The chemical problem at this site was to cover a long, greasy stretch of helices and loops while also accommodating the lysines and arginines scattered along it. The target was an integrase arm-type DNA-binding domain-containing protein from Pseudomonadota, and the 89-residue minibinder lay against it with two helices.

Target: MPKDLLSDAKIRTAKPAANRYKLGDGGGLFLSVEKTGSKLWRWKFRLDGKENLFAIGSYPEVSLAEARAARDAARELVKQGINPSQHRKDERQRNIKAAAARKHAEALAQELSFAKVSAAYLAKVKPDYTPGSYRSKESRIRKYLSPKLDTLPITEIGPKEIRPILEVHIPADHEHRFRFNVNTISGPM

Starting binder: SNKKEDVAQLFKEILKDILEILLEAVKELKKKSKEDDEDKEEAIELIDKKLKTLFYKNMKAALEEVEETEDEELKEALKEIFDEAAKKS

Here is the predicted structure of the unmutated complex.
């Protein structure tokens, strides 16, 4: 079936008339030229024995090439028995829901500081430890972790934040060799 | 020596504390979400995925650091933590 019958020149020079009219591109794609001068891309298709219109968008915001791509994509959906208008609505709703979830996640993450989560953790595990073992765990967290981490959202505690804690308080791979070198004492090594 | 063993044990305990606190964050988030709100449930899943990714990155960085130090006790301690974490994830 003939397709791609329109040119940019024909679209650009199309003027409004007393009644709205259509300029066909083929394959069910046409440009509706409104009395107001608005030029609207639409795609005519059949689904479940019924004729439907898919509103693609306005020229020139949607180019001829973009309108043809939208027609071809919508045709693939129709081949699968999917209404392209409903599919776009569902996709838009899914995107809105995903954006809202990301905003809620960011807000919740800002509320979850290391200080808050570590306090909850300590309260939760307290019955599992003897009093001495619990004090040792609490002291370790407060001495080594809290000074650097308490104000950070828990979602920001990665290797870059942890490494300095380990390097300052737990020597990497060096013994006290520098002490012996600086304070050299004669004798076999 | 006893001093290197004490440092290795301290490293293991600090890293274990950090990792267990990170895992608790998801539980605290779920505890604060008392309503059956689909938007909040999706937000919790996004944070859970991010915290699990962060947990894995922290574990990997710790293992790479120990492999460079040639401290076998630290290597064994980290492998034990990795194995336990893998069972929980």
């Amino acid at each position: 079936m003939p397709k791609d019958l329109l040119s940019d020149a024909k679209i650009r020079t199309a003027k409004p008339a007393a009644n709205r009219y259509k300029l066909g591109d083929g394959g069910g794609l046409f440009l509706s030229v409104e009395k107001t001068g608005s030029k609207l891309w639409r795609w005519k298709f059949r689904l479940d024995g019924k004729e439907n219109l898919f509103a693609i968008g306005s020229y020139p915001e949607v180019s001829l090439a973009e309108a043809r791509a939208a027609r071809d994509a919508a045709r693939e959906l129709v081949k699968q028995g999917i209404n392209p208008s409903q599919h776009r609505k569902d996709e838009r709703q899914r995107n809105i829901k995903a954006a809202a979830a990301r905003k809620h996640a960011e807000a919740l993450a800002q509320e979850l500081s290391f200080a808050k989560v570590s306090a909850a953790y300590l309260a939760k595990v307290k019955p599992d430890y003897t009093p001495g073992s619990y004090r040792s765990k609490e002291s370790r967290i407060r001495k080594y972790l809290s000074p650097k981490l308490d104000t950070l959202p828990i979602t920001e505690i990665g290797p870059k934040e942890i490494r300095p804690i380990l390097e300052v308080h737990i020597p990497a791979d060096h013994e006290h060799r520098f002490r012996f070198n600086v304070n050299t004492i004669s004798g076999p090594m | 020596s006893n001093k290197k063993e004490d440092v290795a044990q301290l490293f293991k305990e600090i890293l274990k504390d950090i990792l267990e606190i990170l895992l608790e964050a998801v539980k605290e988030l779920k505890k604060k979400s008392k309503e059956d709100d689909e938007d909040k449930e999706e937000a919790i899943e996004l944070i859970d995925k991010k915290l699990k990714t962060l947990f894995y990155k922290n574990m990997k960085a710790a293992l790479e650091e120990v492999e460079e130090t040639e401290d076998e006790e630290l290597k064994e301690a980290l492998k034990e933590i990795f194995d336990e974490a893998a069972k929980k994830s």

All structures and outcomes were computed, with each change judged from a predicted interface and nothing measured. "The parent" means the best design up to that point. Mutations are always in the binder, and residues numbered 97 or above belong to the target.

## Mutant 1: I14M, E28Q

As I read the prediction, I14M with E28Q was a loss for binding. Met14 kept the isoleucine's contacts with target Arg140 and Tyr144 and added Leu145, while Gln28 loosened against Ala120. The binder shifted, breaking the salt bridge from its Glu42 to Lys97. Neither mutation could be blamed individually.

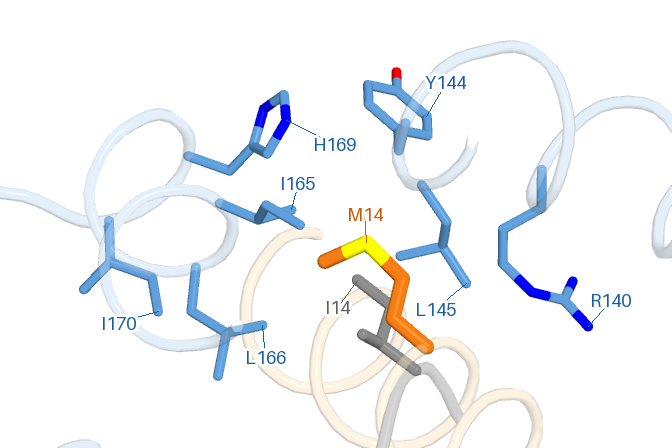
I14M near target Arg140, Tyr144 and Leu145, with the old side chain gray, the new one orange and target residues blue, as in all close-ups. Only one of the repeated predictions is pictured each time, with dashes for its possible hydrogen bonds; the discussion ignores those that don't recur across predictions.

## Mutant 2: L46M, L54F

The predicted effect of L46M and L54F on binding was a large reduction. On helix 2, Leu46 had rested on target Ala101 and Arg102, and Leu54 on Thr155, Ile157 and Gly158. Neither replacement held a stable contact, and the binder moved. Leucine's shape probably mattered in at least one spot.

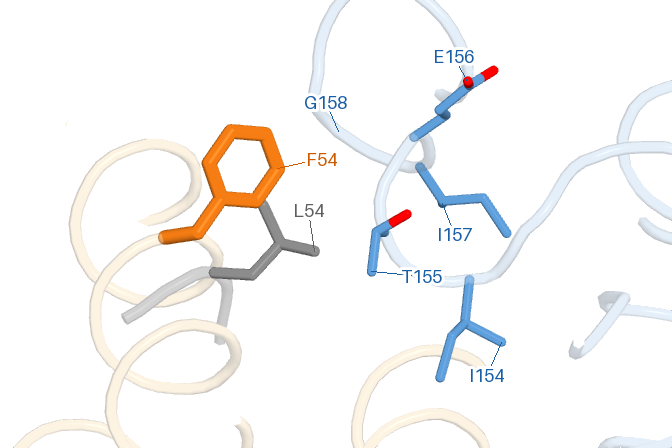
L54F beside target Thr155, Ile157 and Gly158.

## Mutant 3: V7E

V7E on the binder sent predicted binding up, and this became the parent. Val7, early in helix 1, had leaned on target Ile170 and Pro171, whereas Glu7 only grazed them and His169. However, binder Lys4 now reached Pro171 and Leu10 reached His169, so the benefit may have come from better seating of the neighbors.

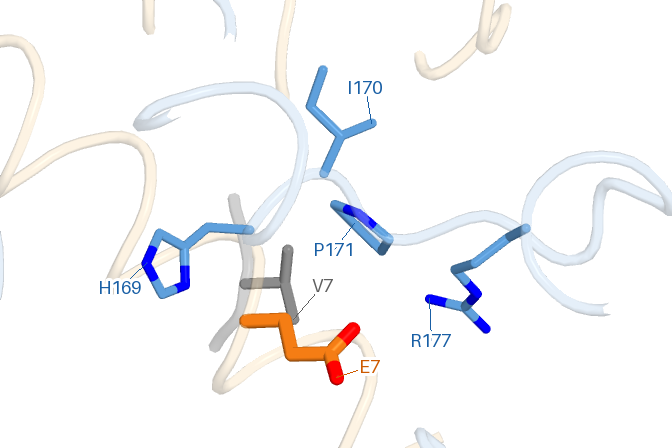
V7E near target His169, Ile170 and Pro171.

## Mutant 4: D17N, A25L

In silico, D17N with A25L sharply lowered affinity, leaving no reliable placement of the binder. Asp17 had formed salt bridges with target Lys137 and Arg140, which neutral asparagine cannot do. Ala25 had sat against Val117 and Ile154, where leucine might be cramped. Either could have been responsible.

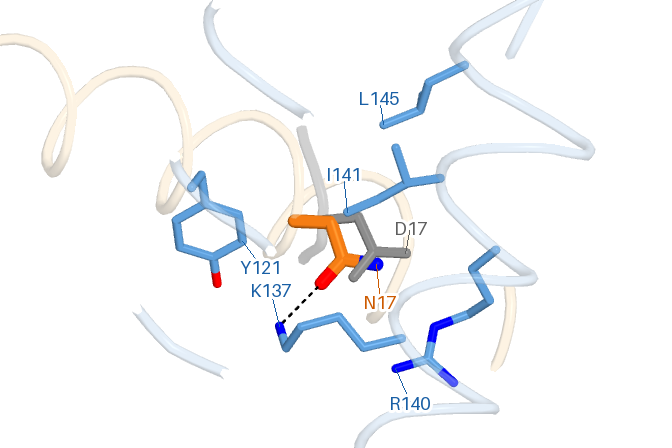
D17N among target Lys137, Arg140 and Ile141.

## Mutant 5: D17F, E20V

With D17F and E20V, the binder was expected to bind far less avidly, and again no convincing complex emerged. Besides Asp17's salt bridges, this removed Glu20, which had paired with target Lys137 and hydrogen-bonded to Tyr121. Hydrophobic replacements presumably left that positive patch without partners.

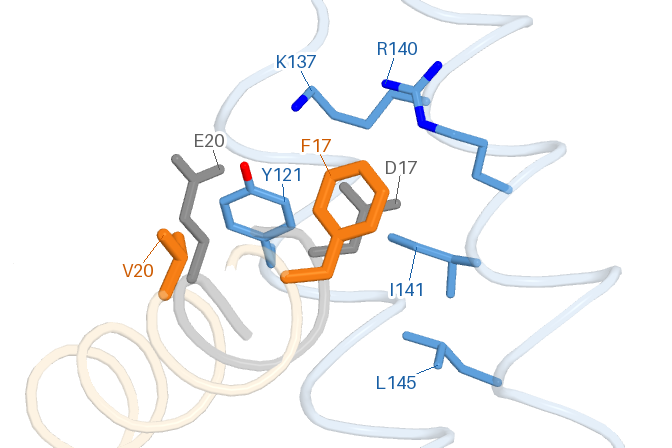
D17F and E20V facing target Tyr121, Lys137 and Arg140.

## Mutant 6: L15M

To my eye, L15M was a non-event for predicted binding, and the parent stayed. Leu15 on helix 1 had touched target Leu166, and the longer, flexible methionine reached Ile162 too. The extra hydrophobic contact brought no clear benefit.

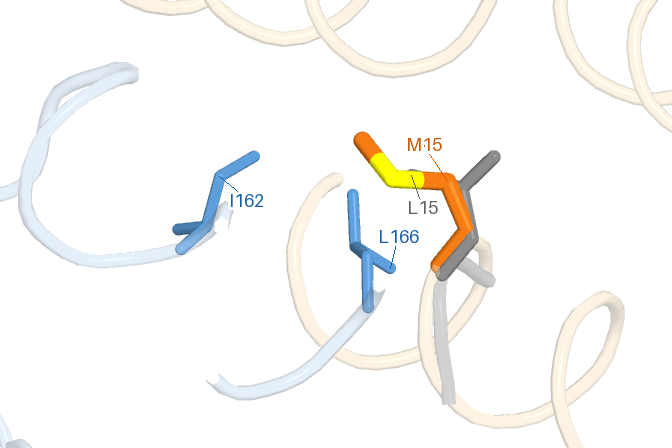
L15M against target Ile162 and Leu166.

## Mutant 7: F11Q, E24L

Judged against the parent, F11Q and E24L reduced computed binding. Phe11 had covered target Leu166, His169 and Ile170; glutamine kept Ile170 and hydrogen-bonded to the Leu166 backbone. Leu24 lay on Ala120 and Tyr121, giving up the glutamate's Val117 contact and Lys124 salt bridge. The binder shifted, and the new contacts apparently did not repay those losses.

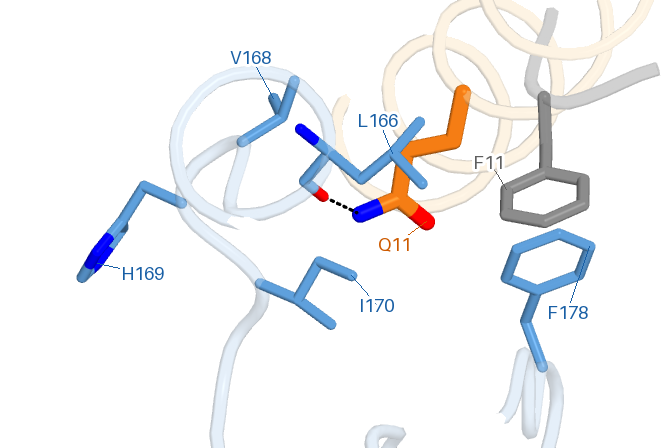
F11Q near target Leu166, His169 and Ile170.

## Mutant 8: L54Y, N58M

For L54Y with N58M, modelled binding went down. Tyr54 left the leucine's partners, target Thr155 and Ile157, for Gly158, Pro159 and Ile185. Met58 could not reproduce the asparagine's hydrogen bond to the Ile157 backbone. The binder moved, gaining contacts near the target's C-terminus but losing some at His169 and Pro171. An aromatic at position 54 had now accompanied two setbacks, though never alone.

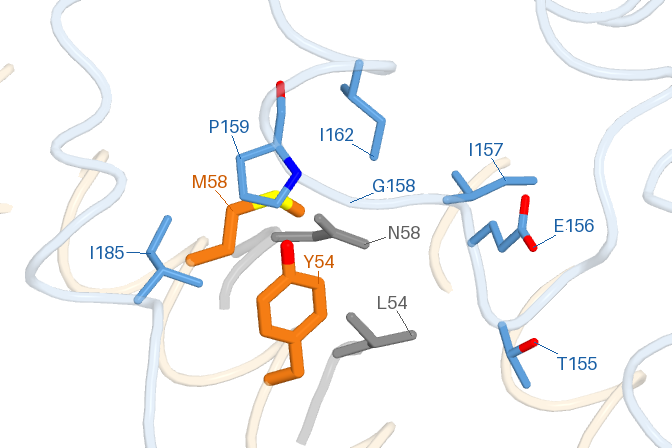
L54Y and N58M near target Ile157, Pro159 and Ile185.

## Mutant 9: K3T, I21D

K3T with I21D lowered computed affinity drastically, with no trustworthy binding arrangement. Lys3 had made no lasting target contact, but Ile21, midway along helix 1, had nestled among target Phe114, Val117, Ser118, Tyr121 and Ile141. Burying a carboxylate in such a greasy pocket is costly, making I21D the likelier cause.

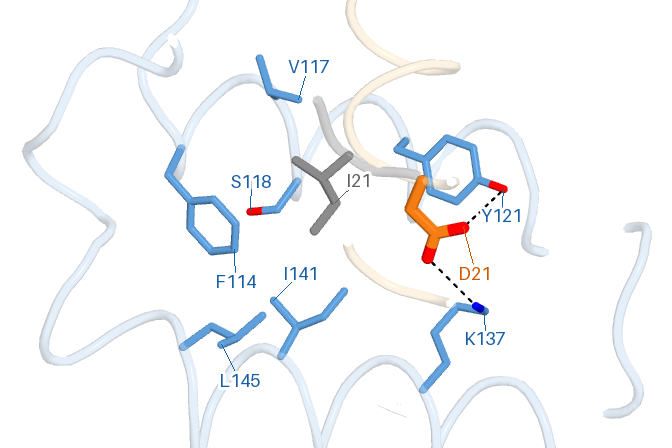
I21D among target Phe114, Val117, Tyr121 and Ile141.

## Mutant 10: I14S, D39E

With I14S and D39E, the binder was predicted to bind much as before, so neither was kept. Ser14 gave up the isoleucine's contacts with target Arg140, Tyr144 and His169 and merely brushed Leu145. Glu39 settled more firmly on His104 than aspartate had. Either position 14 mattered less than its contacts suggested, or the mutations offset each other.

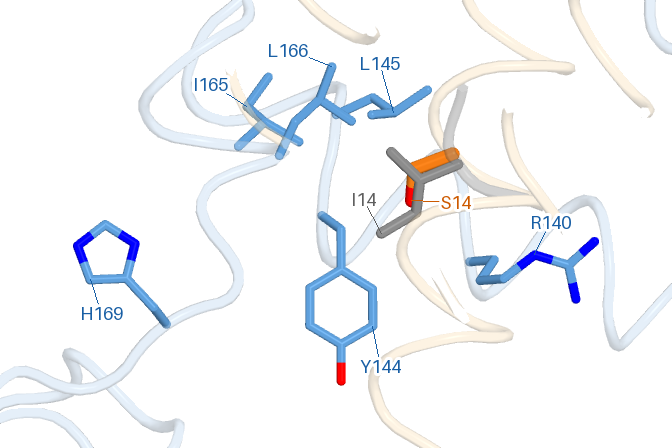
I14S near target Arg140, Tyr144 and Leu145.

## Mutant 11: I47L

I read I47L as making no real difference to predicted binding, and it was dropped. Leucine retained target Leu108 and Ala109 but lost Ala105, while binder Glu42 and Ala43 picked up Ala101. This part of helix 2 seemed to accept either isomer.

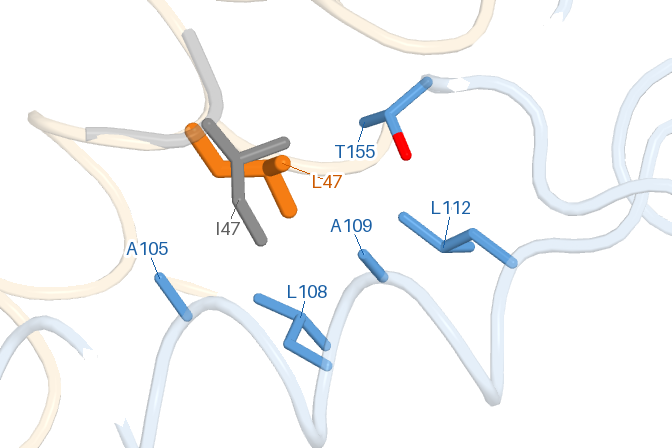
I47L against target Ala105, Leu108 and Ala109.

## Mutant 12: K3Q, E7K

The computed effect of K3Q and E7K was neutral, leaving the parent in place. Position 3 stayed off the target, and Lys7 skimmed Ile170 and Pro171 much as glutamate had. Tolerance of this charge reversal suggested that V7E's gain had not depended on negative charge.

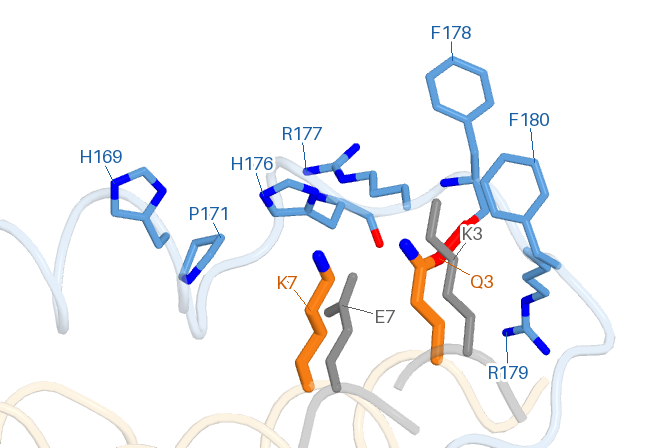
E7K and K3Q, with target His169, Pro171 and Arg177.

## Mutant 13: A25L, D71E

A25L plus D71E took predicted binding far below the parent's. Leu25 touched the same target Val117 and Ile154 as alanine, while loop residue 71 lost a faint contact with Pro171. Binder Phe11 and Ile14 also came off His169. Extra bulk at position 25 may have pried helix 1 loose: both mutants carrying A25L fared badly, although it was never tested alone.

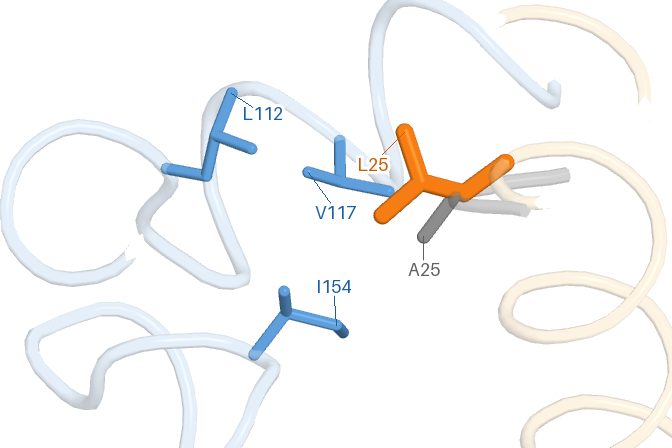
A25L against target Val117 and Ile154.

## Mutant 14: I21W, A62Y

In silico, I21W with A62Y cut affinity severely, and the binder found no dependable position. Tryptophan probably overfilled the pocket that isoleucine had occupied between target Phe114, Tyr121 and Ile141. Tyrosine could also have caused crowding, since Ala62 had already been just within reach of Leu166.

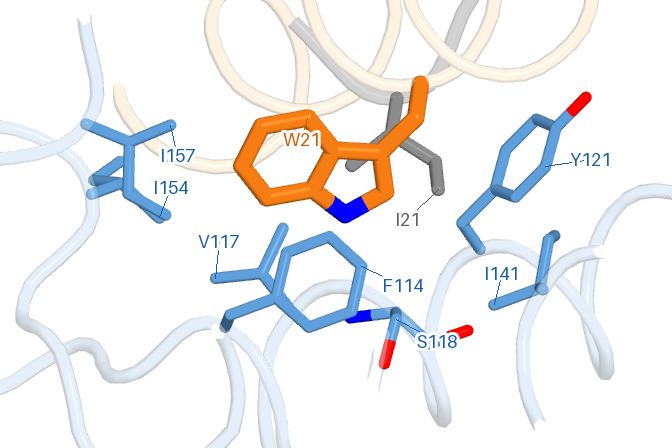
I21W among target Phe114, Val117, Tyr121 and Ile141.

## Mutant 15: L15M, K40R

With L15M and K40R, the binder was expected to bind more avidly, and both were carried forward. Met15 again spanned target Ile162 and Leu166. On helix 2, Arg40 lay against His104, which lysine had hardly reached, perhaps helped by its broad guanidinium group. Since L15M alone had been neutral, the gain pointed to K40R or the combination.

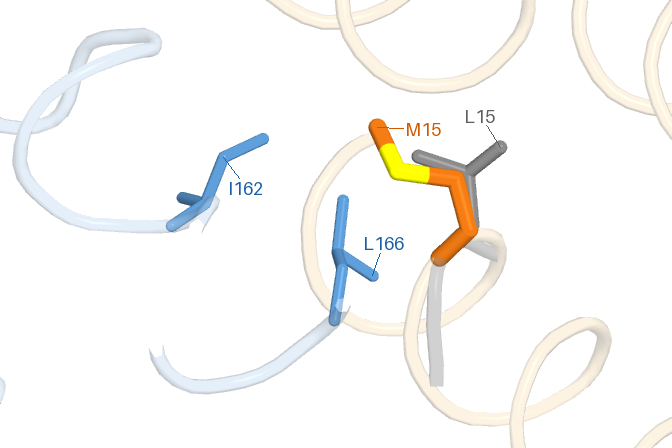
L15M beside target Ile162 and Leu166.

## Mutant 16: A8R, T69A

The way I see it, A8R with T69A was a predicted gain, and this became the parent. Neither original residue had consistently touched the target. Arg8 now brushed target His169 and Pro171, and Ala69, on helix 2, brushed Ile170. Such light contacts did not explain the improvement or show which mutation supplied it.

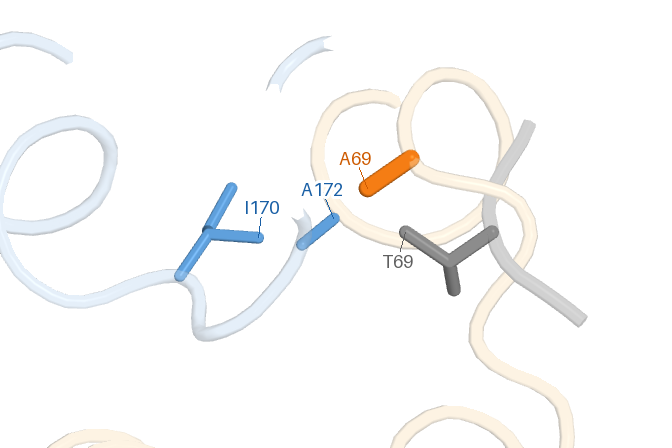
T69A near target Ile170 and Ala172, with the old binder superimposed on the new pose.

## Mutant 17: K4E, E68A

K4E and E68A had a neutral effect on modelled binding and were not retained. Glu4 rested on target Pro171 just as lysine had, while Ala68 lost the glutamate's salt bridge to Arg177. That ion pair may have been worth little, unless K4E compensated.

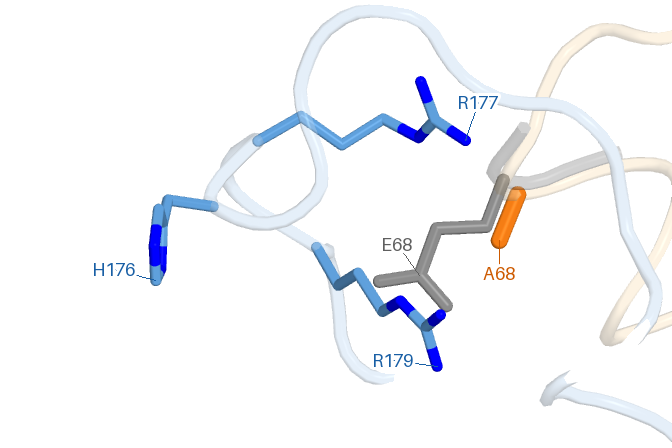
E68A near target His176, Arg177 and Arg179.

## Mutant 18: L29A, K57N

With L29A and K57N, predicted binding was flat, and the parent stood. Leu29 had pressed on target Leu112, whereas alanine only skimmed it and Leu108. Asn57 preserved the lysine's contact with Pro159. Neither position seemed to demand a long side chain.

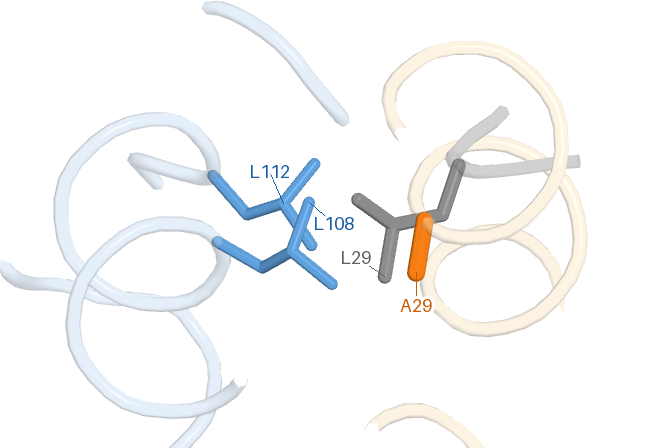
L29A near target Leu108 and Leu112.

## What the target wanted

The best design was mutant 16, carrying V7E, A8R, L15M, K40R and T69A. Its interface was confidently modelled, and its predicted binding was far better than the starting binder's.

Final binder: SNKKEDERQLFKEIMKDILEILLEAVKELKKKSKEDDEDREEAIELIDKKLKTLFYKNMKAALEEVEEAEDEELKEALKEIFDEAAKKS

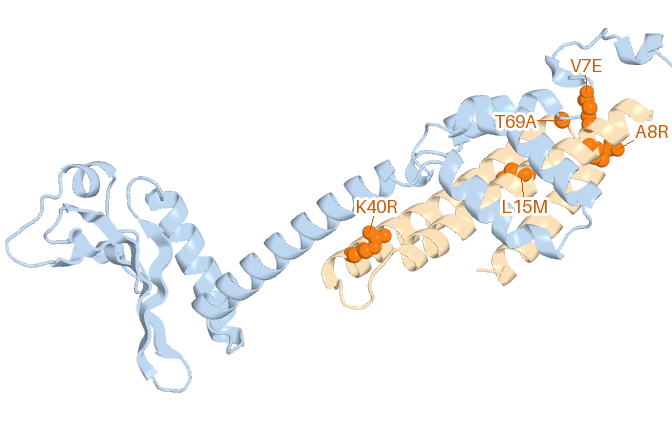
The final complex, with the target pale blue, the binder pale orange and side chains that differ from the start as orange spheres.

The predictions favored preserving the middle of binder helix 1: a medium, branched hydrophobe at 21 for the Phe114/Tyr121/Ile141 pocket, a small residue at 25, and Phe11 over Leu166 and Ile170. Beside these, acidic Asp17, Glu20 and Glu24 suited the target's Lys137, Arg140, Tyr121 and Lys124. On helix 2, they favored leucines at 46 and 54, isoleucine or leucine at 47, and Asn58 for its backbone hydrogen bond.

The predicted gains came mainly around the edges, with Glu7, Arg8 and Ala69 near the target's His169 to Pro171 segment, and with Met15 paired with Arg40, which ended up on target Leu108. Binder positions 3, 4, 29, 57 and 68 looked forgiving.

The changes to avoid, going by the predictions, were charge or a large ring at 21, extra bulk at 25, aromatics at 54 and removal of the central acids on helix 1. All of these warnings came from double mutants, so each remains an inference about the individual position.